Q: The target is an AAA domain-containing protein from Halobacteroidaceae, and the sequence may be only one domain of it. The binder is an antibody Fv, with each chain numbered sequentially from its first residue.
Target sequence: MDKIGIDILIVGICASGKSSVVKRLNELGFKARACAQEHSCVKSFWAKLDPDVLVALDCSYDTIKERRNVQWGEKRIKVQKERLKDALENCDLYLKTDHLTLEETVDKIIEYLTSEGLIEGGESSIKGVG
Starting design, heavy-chain then light-chain: VH: QVQLQESGPGLVAPSQSLSITCTVSGFSLTGYHVNWVRQPPGKGLEWLGMILFDGHTSYNSALKSRLSISKDNSKSQVFLKMNSLHTDDTARYYCAREDDRGFDYWGQGTTLTVSS VL: DIVLTQSPASLSASVGETVTITCRASGNVRKFLAWYQQKQGKSPQLLVYSASKLADGVPSRFSGSGSGTQYSLKINSLQPEDFGSYYCQHSYGKTDTFGGGTKLEIK

Computed backbone of the complex, before any changes:
């Protein structure tokens, strides 16, 4: 199977990094998209998109405050986490991004795809740090 | 208090178009999916299509060319339109709310008869 | 579109018996499978969702099971009110199709 044949759906709480991960995966030639599951009252909305791989990104409330420099209430974050509950229970890969860089997160997704035989080995993120 | 109610024309001639309205109460159309299902006399349930909470639609592939689903969130109404009716389209037509559990609330249905 | 094949199409049983209805999907529905009961002249009512979870108010004599492409509904100790039609329905992906139905009749 090649990169074009795998439909990767990324869900996650706000500030968990899903937009950046999607962008980076697409730059590497994967077919990735974000799903606004955290805003859906229907917890199973992600299932209507019929992904080949579901990746859930999560992070703590403290990390959200640091990354966004915003004053969101804990209540809003709890609502988003509740809306994500079904996706978290059914995801193929769960990553807590509190202590991961974008590149580390992307590399873990690629490693998962390789280990499951969904893509050929030897793929990696393009990291210029030597 | 969740309720759905279908209203439609009852009797329509072949080749005409069908328009059925589903009026909902007790929930917001911006938070739930709504599905259309029909049941010909003495036969099983046939899914027609859905409109998702965000307005995206999808349809039964066999009927897609004749169907259109839309909604007006502010009026709490969902609309089913079907063109080029045949006598085989005679059925009871339902709208149903979809949440995480499935189709948890159904209307009573409205009967459409397609006859000359 | 995923096709759901129910077996049997009809079934006769006596009060107190246990029956099983099966639903086979043409593709993996990831346990997004529901069961509905329909009494003659009435709208369908949800019995089971997520393959095995009972809807509110459904008696514990009903149970659902299965995964992937194979699912079943079991009714223990049939009661007079259990006779009617039963439908499986999947909700994975872009379609929410129904099985062909099973008529459960009193023997």
């Amino acid at each position: 199977m090649d990169k074009i044949g795998i439909d990767i759906l990324i869900v996650g709480i706000c500030a968990s990094g899903k937009s950046s991960v999607v962008k980076r995966l697409n730059e590497l030639g994967f077919k990735a998209r974000a799903c606004a599951q955290e805003h859906s009252c229907v917890k199973s909305f992600w299932a209507k998109l019929d992904p080949d791989v579901l990746v859930a990104l999560d992070c703590s409330y403290d990390t959200i405050k640091e990354r966004r420099n915003v004053q969101w209430g804990e209540k809003r974050i709890k609502v988003q986490k509740e809306r994500l509950k079904d996706a978290l229970e059914n995801c193929d890969l769960y990553l807590k991004t509190d202590h991961l860089t974008l590149e580390e997160t992307v590399d873990k997704i690629i490693e998962y795809l390789t280990s499951e035989g969904l893509i050929e080995g030897g793929e990696s993120s393009i990291k210029g740090v030597g | 208090q969740v309720q759905l109610q279908e209203s439609g024309p009852g009797l329509v001639a072949p080749s005409q178009s069908l328009s059925i309205t589903c009026t909902v109460s007790g929930f917001s159309l911006t938070g739930y999916h709504v599905n259309w299902v029909r049941q010909p006399p003495g036969k099983g349930l046939e899914w027609l299509g859905m409109i998702l909470f965000d307005g995206h639609t999808s349809y039964n592939s066999a009927l897609k060319s004749r169907l259109s689903i839309s909604k007006d969130n502010s009026k709490s109404q969902v609309f089913l339109k079907m063109n080029s009716l045949h006598t085989d389209d005679t059925a009871r037509y339902y709208c149903a709310r979809e949440d995480d559990r499935g189709f948890d609330y159904w209307g009573q249905g409205t009967t459409l008869t397609v006859s000359s | 579109d995923i096709v759901l094949t129910q077996s049997p199409a009809s079934l006769s049983a006596s009060v107190g018996e246990t029956v099983t209805i099966t639903c086979r999907a043409s593709g993996n529905v990831r346990k997004f499978l529901a069961w509905y009961q329909q009494k003659q002249g009435k709208s369908p009512q949800l019995l089971v969702y997520s393959a095995s979870k009972l809807a509110d108010g459904v008696p514990s004599r009903f149970s659902g099971s299965g995964s992937g492409t194979q699912y079943s509904l079991k009714i223990n100790s049939l009661q007079p009110e259990d006779f009617g039609s039963y439908y499986c329905q999947h909700s994975y992906g872009k379609t929410d199709t129904f099985g062909g139905g099973t008529k459960l009749e009193i023997k």
Every structure and every effect on binding here is computed, judged from how a structure prediction model rates the interface, and none is measured. The first design puts heavy-chain D100Y and light-chain Y92D into the starting sequence. Does this variant lose affinity for the target?

A: Yes, a large loss of affinity is predicted, so the starting design stays the best so far. Heavy-chain Asp100, in CDR-H3, packs on the target's Lys43, and light-chain Tyr92, in CDR-L3, packs on Trp46, Ala47 and Asp50. In the variant, neither new side chain is placed with confidence. A likely reason is charge: Tyr100 gives up an acid beside a lysine, while Asp92 brings one near the target's own Asp50. The two effects can't be separated here.

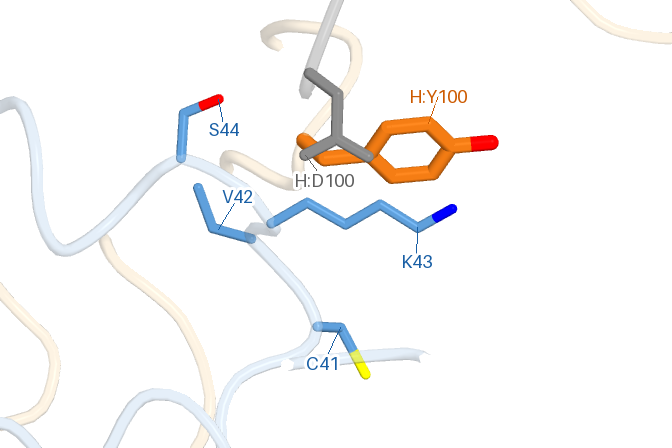
Heavy-chain D100Y beside the target's Cys41, Val42, Lys43 and Ser44, with the old side chain in gray, the new one in orange and the target in blue. Throughout, dashed lines are the polar contacts of just the one model drawn; only those that persist from model to model count as bonds in the text.

Q: Next, heavy-chain L52I and D100V go into the starting design together. Would they disrupt binding to the target?

A: Yes, binding is predicted to be badly disrupted, and the best design so far is unchanged. Leu52, in CDR-H2, rests on the target's Lys48, and Asp100 on Lys43. The model can't settle either replacement against the target. Isoleucine is about as large and greasy as leucine, whereas valine removes the negative charge facing Lys43, so the second change may matter more. That is only an inference, because the mutations come as a pair.

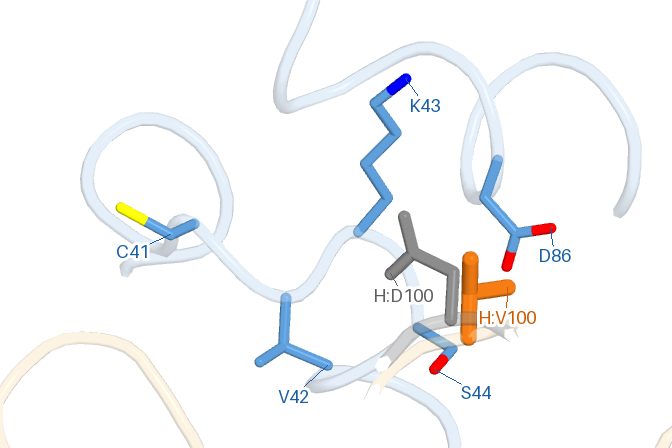
Heavy-chain D100V, laid onto the earlier design's pose, with the target's Cys41, Val42, Lys43, Ser44 and Asp86.

Q: Does the heavy-chain pair G31I and D100F, again in the starting design, reduce the binder's affinity for the target?

A: Yes, affinity seems to decrease sharply in the prediction, and the best design so far stays put. Gly31, in CDR-H1, only grazes the target's Cys41 and Val42, and Asp100 packs on Lys43. Neither Ile31 nor Phe100 gets a trustworthy position. Phenylalanine, like the other uncharged residues tried at 100, can't offer Lys43 a negative charge, which may contribute. How much Ile31 adds is unknown.

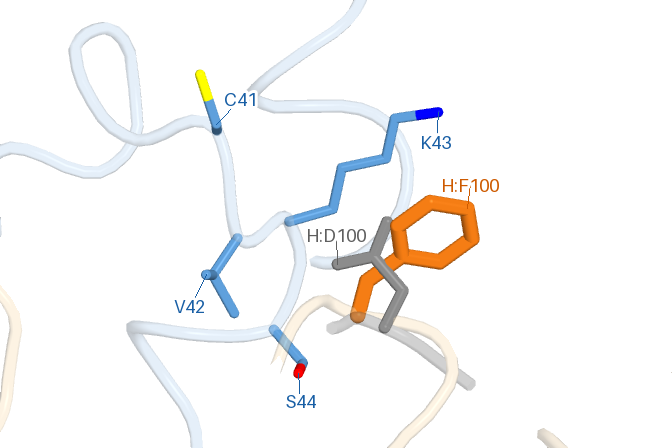
Heavy-chain D100F beside the target's Cys41, Val42, Lys43 and Ser44.

Q: Classify the effect of heavy-chain D100E, alone in the starting design, on binding to the target: increased, decreased or unchanged?

A: Unchanged, as far as the prediction can tell, so the mutation isn't carried forward. Glu100 packs on the target's Lys43 just as Asp100 does, and heavy-chain Tyr32 now packs on Cys41. Glutamate is one carbon longer than aspartate but keeps the negative charge, which probably explains why this swap is tolerated.

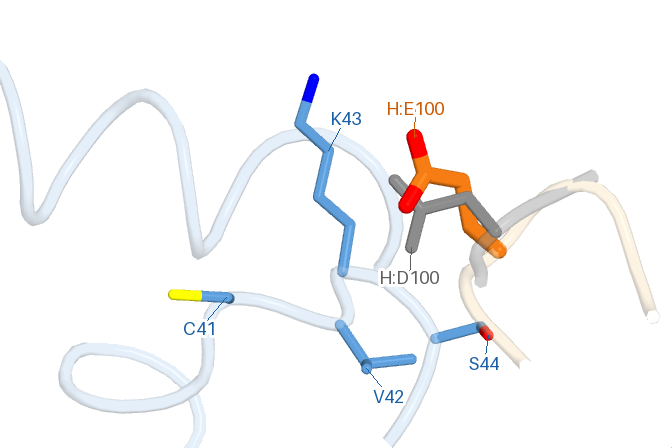
Heavy-chain D100E beside the target's Cys41, Val42, Lys43 and Ser44.

Q: Predict the outcome of heavy-chain G31W, alone in the starting design, on complex formation with the target.

A: Complex formation is predicted to be plainly disfavoured, and the best design so far is kept. Gly31 has only a light touch on the target's Cys41 and Val42, while Trp31 packs on Cys41. The variant therefore gains a contact and still does worse, which the contacts alone don't explain. Tryptophan's bulk may cost more here than its packing returns.

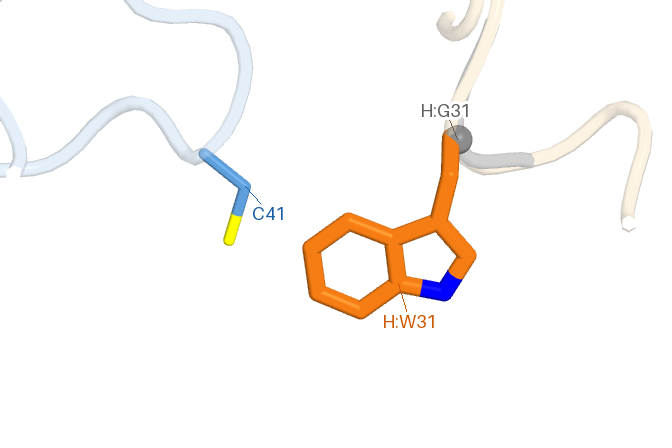
Heavy-chain G31W near the target's Cys41, with the old binder laid onto the new pose.

Q: The starting design now takes heavy-chain H33Y and F53T. Does this variant lose affinity for the target?

A: Yes, the predicted loss is large, and the best design so far doesn't change. His33, in CDR-H1, packs on the target's Val42, and Phe53, in CDR-H2, packs on Ser40 and Phe45. Both new residues lack a reliable pose. Threonine is smaller than phenylalanine and has no aromatic ring to set against Phe45, a plausible cause, but Tyr33 could share the blame.

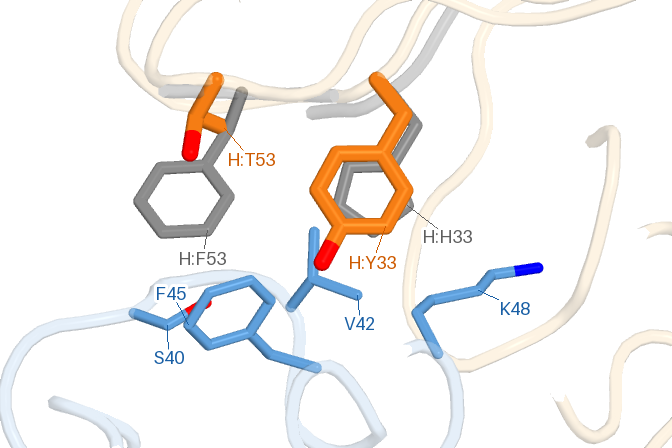
Heavy-chain H33Y and F53T with the target's Ser40, Val42, Phe45 and Lys48.

Q: Would heavy-chain L52V and F53N, made together in the starting design, disrupt binding to the target?

A: Yes, severe disruption is predicted, and the best design so far stands. Before the change, Leu52 covers the target's Lys48 and Phe53 packs on Ser40 and Phe45. Afterwards, the model is unsure where either side chain goes. Valine is smaller than leucine, and asparagine swaps an aromatic ring for a polar group beside Phe45. Either could weaken the packing, and the pair doesn't say which does.

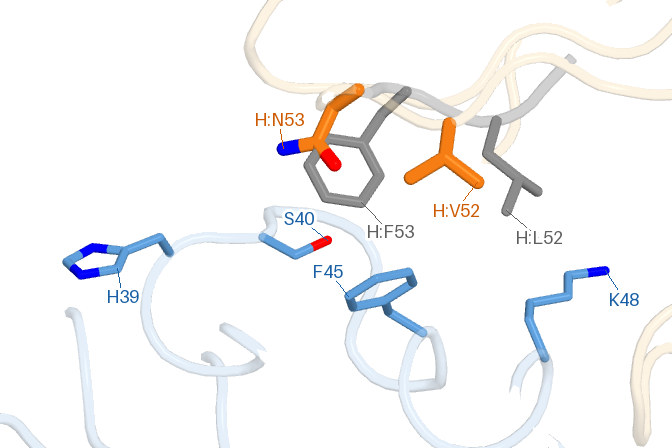
Heavy-chain L52V and F53N with the target's His39, Ser40, Phe45 and Lys48.

Q: Do heavy-chain Y32R and L52P, paired in the starting design, reduce the binder's affinity for the target?

A: Yes, affinity seems to decrease in the prediction, plainly but not drastically, and the best design so far remains. Tyr32 makes slight contact with the target's Val42, and Arg32 does little more, brushing Cys41 and Val42. Leu52 packs on Lys48, whereas Pro52 packs on Phe45, as does heavy-chain His33. The loss of packing on Lys48 may matter, but these mixed contacts don't settle the cause.

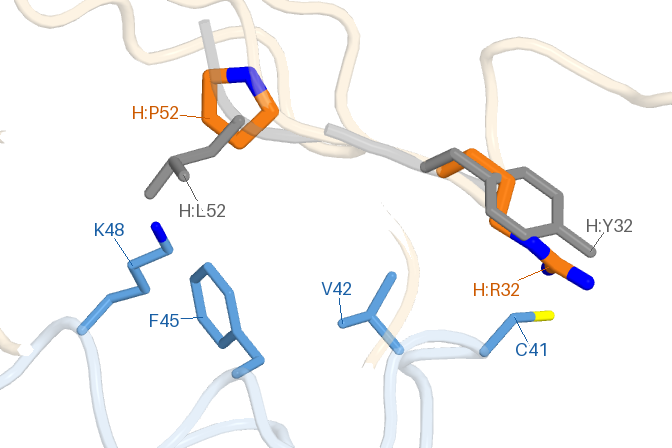
Heavy-chain L52P and Y32R with the target's Cys41, Val42, Phe45 and Lys48.

Q: Classify the effect of light-chain G93Q, alone in the starting design, on binding to the target: increased, decreased or unchanged?

A: Decreased, and by a large predicted margin, so Gly93 stays. This CDR-L3 glycine forms a backbone-to-backbone hydrogen bond with the target's Ala47. With glutamine there, the model loses confidence in the position. Glycine has no side chain, so the likeliest problem is that glutamine needs room where the two backbones meet.

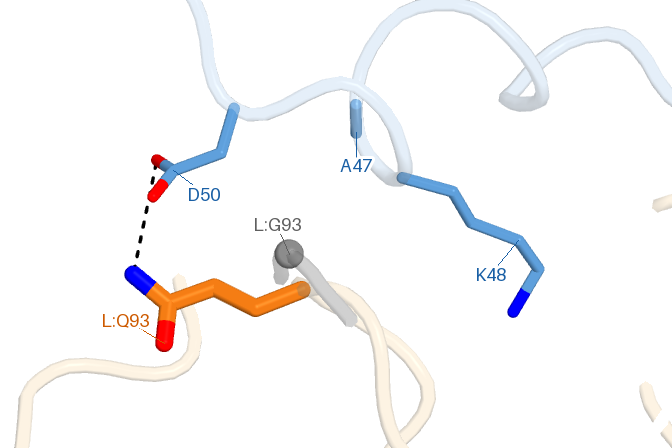
Light-chain G93Q with the target's Ala47, Lys48 and Asp50.

Q: Predict the outcome of heavy-chain H33F, alone in the starting design, on complex formation with the target.

A: Complex formation is predicted to be favoured, and this becomes the best design so far. His33 packs only on the target's Val42, while Phe33 reaches Val42, Phe45 and Lys48. Nearby, heavy-chain Tyr32 now packs on Cys41 and Leu52 on Phe45, and the backbone of light-chain Ser91 hydrogen-bonds to Lys48. Phenylalanine is less polar than histidine, which probably suits Val42 and Phe45.

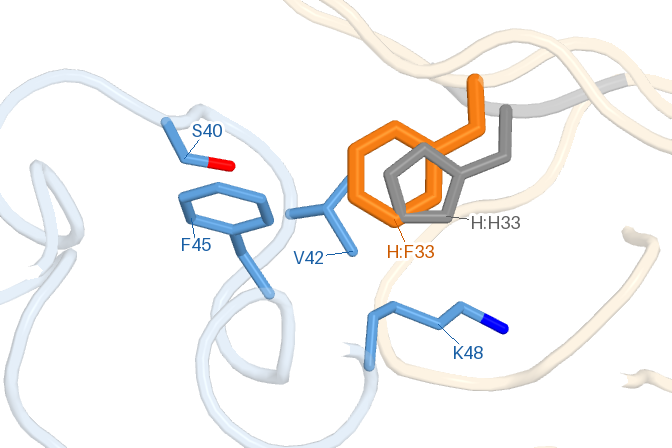
Heavy-chain H33F with the target's Ser40, Val42, Phe45 and Lys48.

Q: With Phe33 now carried forward, heavy-chain F33L is combined with light-chain Y92G. Does this variant lose affinity for the target?

A: Yes, a large loss is predicted, and the design with Phe33 remains the best so far. Phe33 packs on the target's Val42, Phe45 and Lys48, and Tyr92 on Trp46, Ala47 and Asp50. Both replacements lose a confident placement. Each removes an aromatic ring, a probable source of the loss, though this design can't divide it between them.

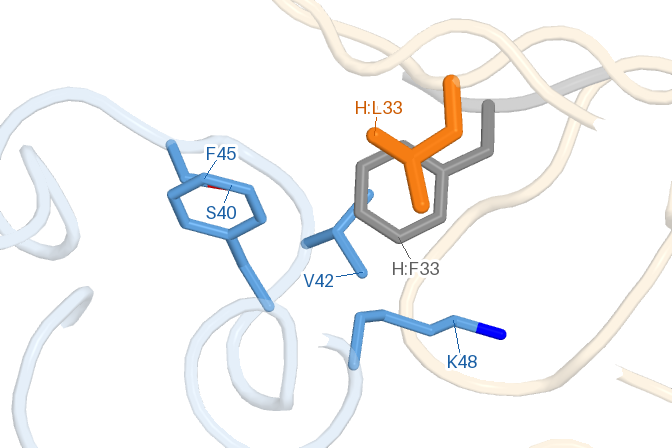
Heavy-chain F33L, from the design that also carries light-chain Y92G, with the target's Ser40, Val42, Phe45 and Lys48.

Q: Would light-chain R30H and S91R, added together to the best design so far, disrupt binding to the target?

A: Yes, binding is predicted to be plainly disrupted, and neither mutation is kept. Arg30, in CDR-L1, packs on the target's Trp46, but His30 holds no steady contact. Arg91 gains a hydrogen bond to Ser44 and keeps the backbone one to Lys48, yet its positive charge sits close to that lysine's. Light-chain Tyr92 also loses Trp46. Repulsion between like charges is a reasonable suspect, though not an isolated one.

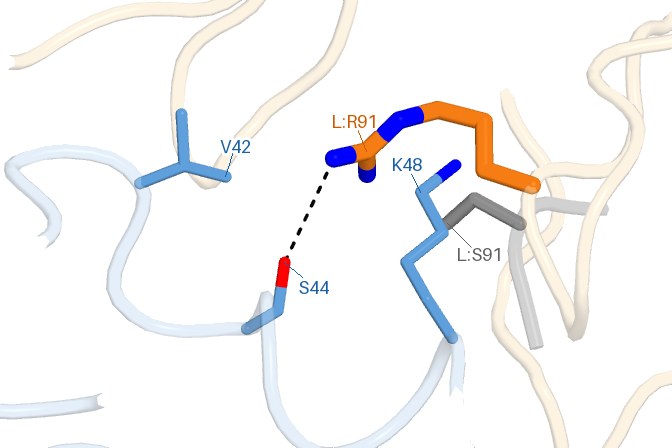
Light-chain S91R with the target's Val42, Ser44 and Lys48.

Q: Does adding heavy-chain Y32N and light-chain R30L to the best design so far reduce the binder's affinity for the target?

A: Yes, affinity seems to fall steeply in the prediction, so both original residues stay. Tyr32 packs on the target's Cys41 and Arg30 on Trp46, while Asn32 and Leu30 have no dependable pose. Asparagine lacks tyrosine's ring, which may cost packing at Cys41, but the share due to Leu30 is unresolved.

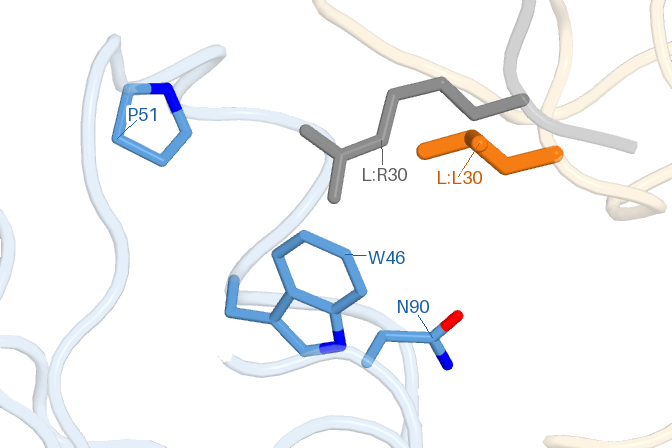
Light-chain R30L with the target's Trp46, Pro51 and Asn90.

Q: Classify the effect of heavy-chain F33L, this time alone in the best design so far, on binding to the target: increased, decreased or unchanged?

A: Decreased, again with a large predicted loss, and Phe33 stays. The side chain that packs on the target's Val42, Phe45 and Lys48 gives way to one the model can't place. This mutation is therefore enough for a large loss without Y92G, whose own effect remains unknown. Leucine is greasy too, so the aromatic ring itself probably matters.

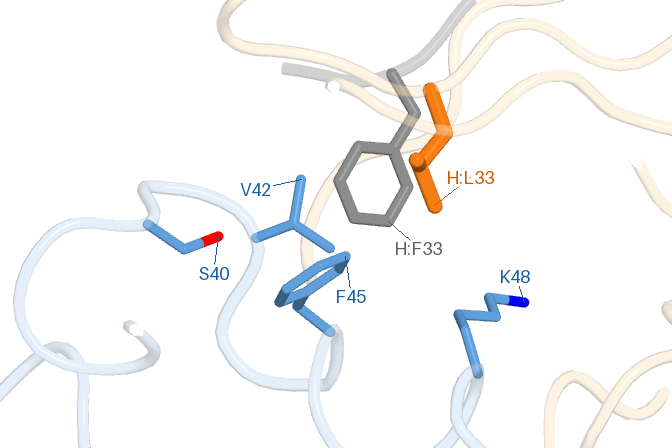
Heavy-chain F33L, as a single mutation, with the target's Ser40, Val42, Phe45 and Lys48.

Q: Predict the outcome of heavy-chain D100E with light-chain F32Y, added to the best design so far, on complex formation with the target.

A: Complex formation is predicted to be favoured, and both mutations join Phe33 in the best design so far. Glu100 still packs on the target's Lys43, as Asp100 does, and its side chain adds a hydrogen bond to that residue's backbone. Light-chain Phe32 packs on Ser44, Trp46 and Ala47. Tyr32 keeps those contacts, adds Asp86, and hydrogen-bonds to Asp86 and Asn90. Tyrosine's hydroxyl likely suits these polar neighbours. D100E alone is neutral in the starting design, but F32Y is never tested by itself.

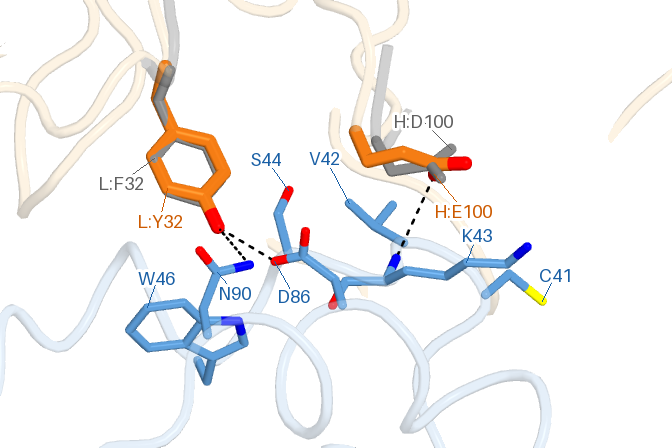
Light-chain F32Y and heavy-chain D100E with the target's Cys41, Val42, Lys43, Ser44, Trp46, Asp86 and Asn90.

Q: Light-chain R30K and S91T go into the best design so far. Does this variant lose affinity for the target?

A: No, it is predicted to gain affinity, and it becomes the best design. Arg30 barely meets the target's Trp46 and Asn90, and Lys30 holds no steady contact. Ser91 is only near Lys48, while Thr91 hydrogen-bonds to it through its backbone. Light-chain Tyr92 loses its packing on Trp46. The new bond may help, but the contacts don't fully explain the gain or assign it to either mutation.

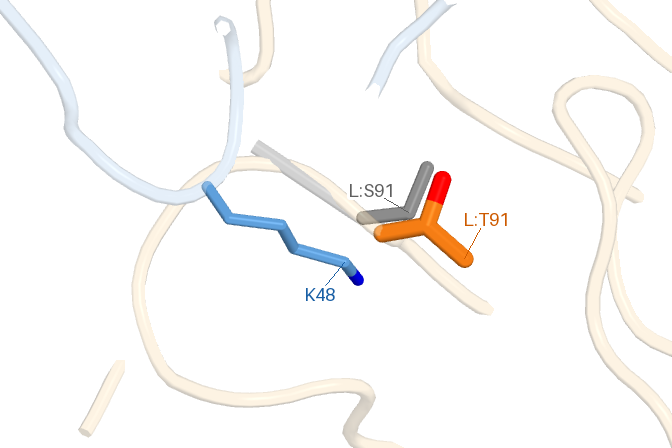
Light-chain S91T with the target's Lys48.

Q: What is the overall best design, and how does it compare with the start?

A: It carries heavy-chain H33F and D100E with light-chain R30K, F32Y and S91T, and is predicted to bind far better than the starting design.
Final design, heavy-chain then light-chain: VH: QVQLQESGPGLVAPSQSLSITCTVSGFSLTGYFVNWVRQPPGKGLEWLGMILFDGHTSYNSALKSRLSISKDNSKSQVFLKMNSLHTDDTARYYCAREDERGFDYWGQGTTLTVSS VL: DIVLTQSPASLSASVGETVTITCRASGNVKKYLAWYQQKQGKSPQLLVYSASKLADGVPSRFSGSGSGTQYSLKINSLQPEDFGSYYCQHTYGKTDTFGGGTKLEIK

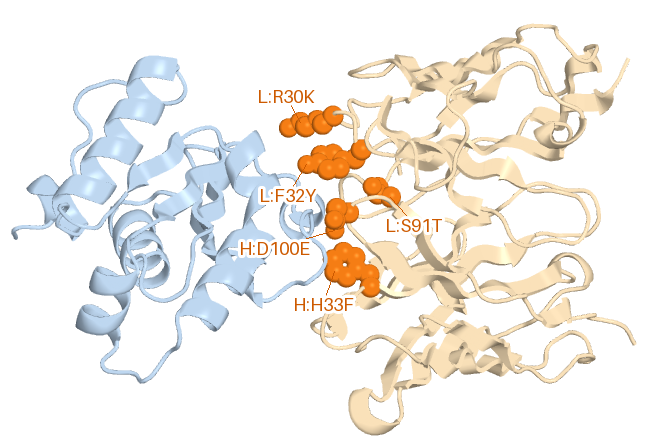
The whole final complex, with the target in pale blue, the binder in pale orange and the side chains that differ from the start as orange spheres.

Q: What does this target want from a binder?

A: The predictions favor aromatic packing around an acidic grip on lysines. On the heavy-chain, position 33 wants phenylalanine against the target's Val42, Phe45 and Lys48; leucine alone is costly. Tyr32 on Cys41, Leu52 on Phe45 and Phe53 on His39, Ser40 and Phe45 look worth keeping, though their replacements were tested only in pairs. Position 100 wants an acid for Lys43: glutamate is tolerated, and every uncharged substitute sits in a pair that fares far worse. Heavy-chain Glu98 and light-chain Asp96 form salt bridges with Lys48 and were never varied.

On the light-chain, position 32 favors tyrosine, which can pack and also hydrogen-bond to Asp86. Tyr92 packs on Ala47 and Asp50, and Gly93 should stay glycine for its backbone bond to Ala47. Position 91 seems to favor a small, uncharged residue. Position 30 is less clear, since lysine appears in a better pair without a steady contact.

What to avoid is bulk at heavy-chain Gly31 or light-chain Gly93, loss of the ring at heavy-chain 33, and, more tentatively, extra positive charge beside Lys48.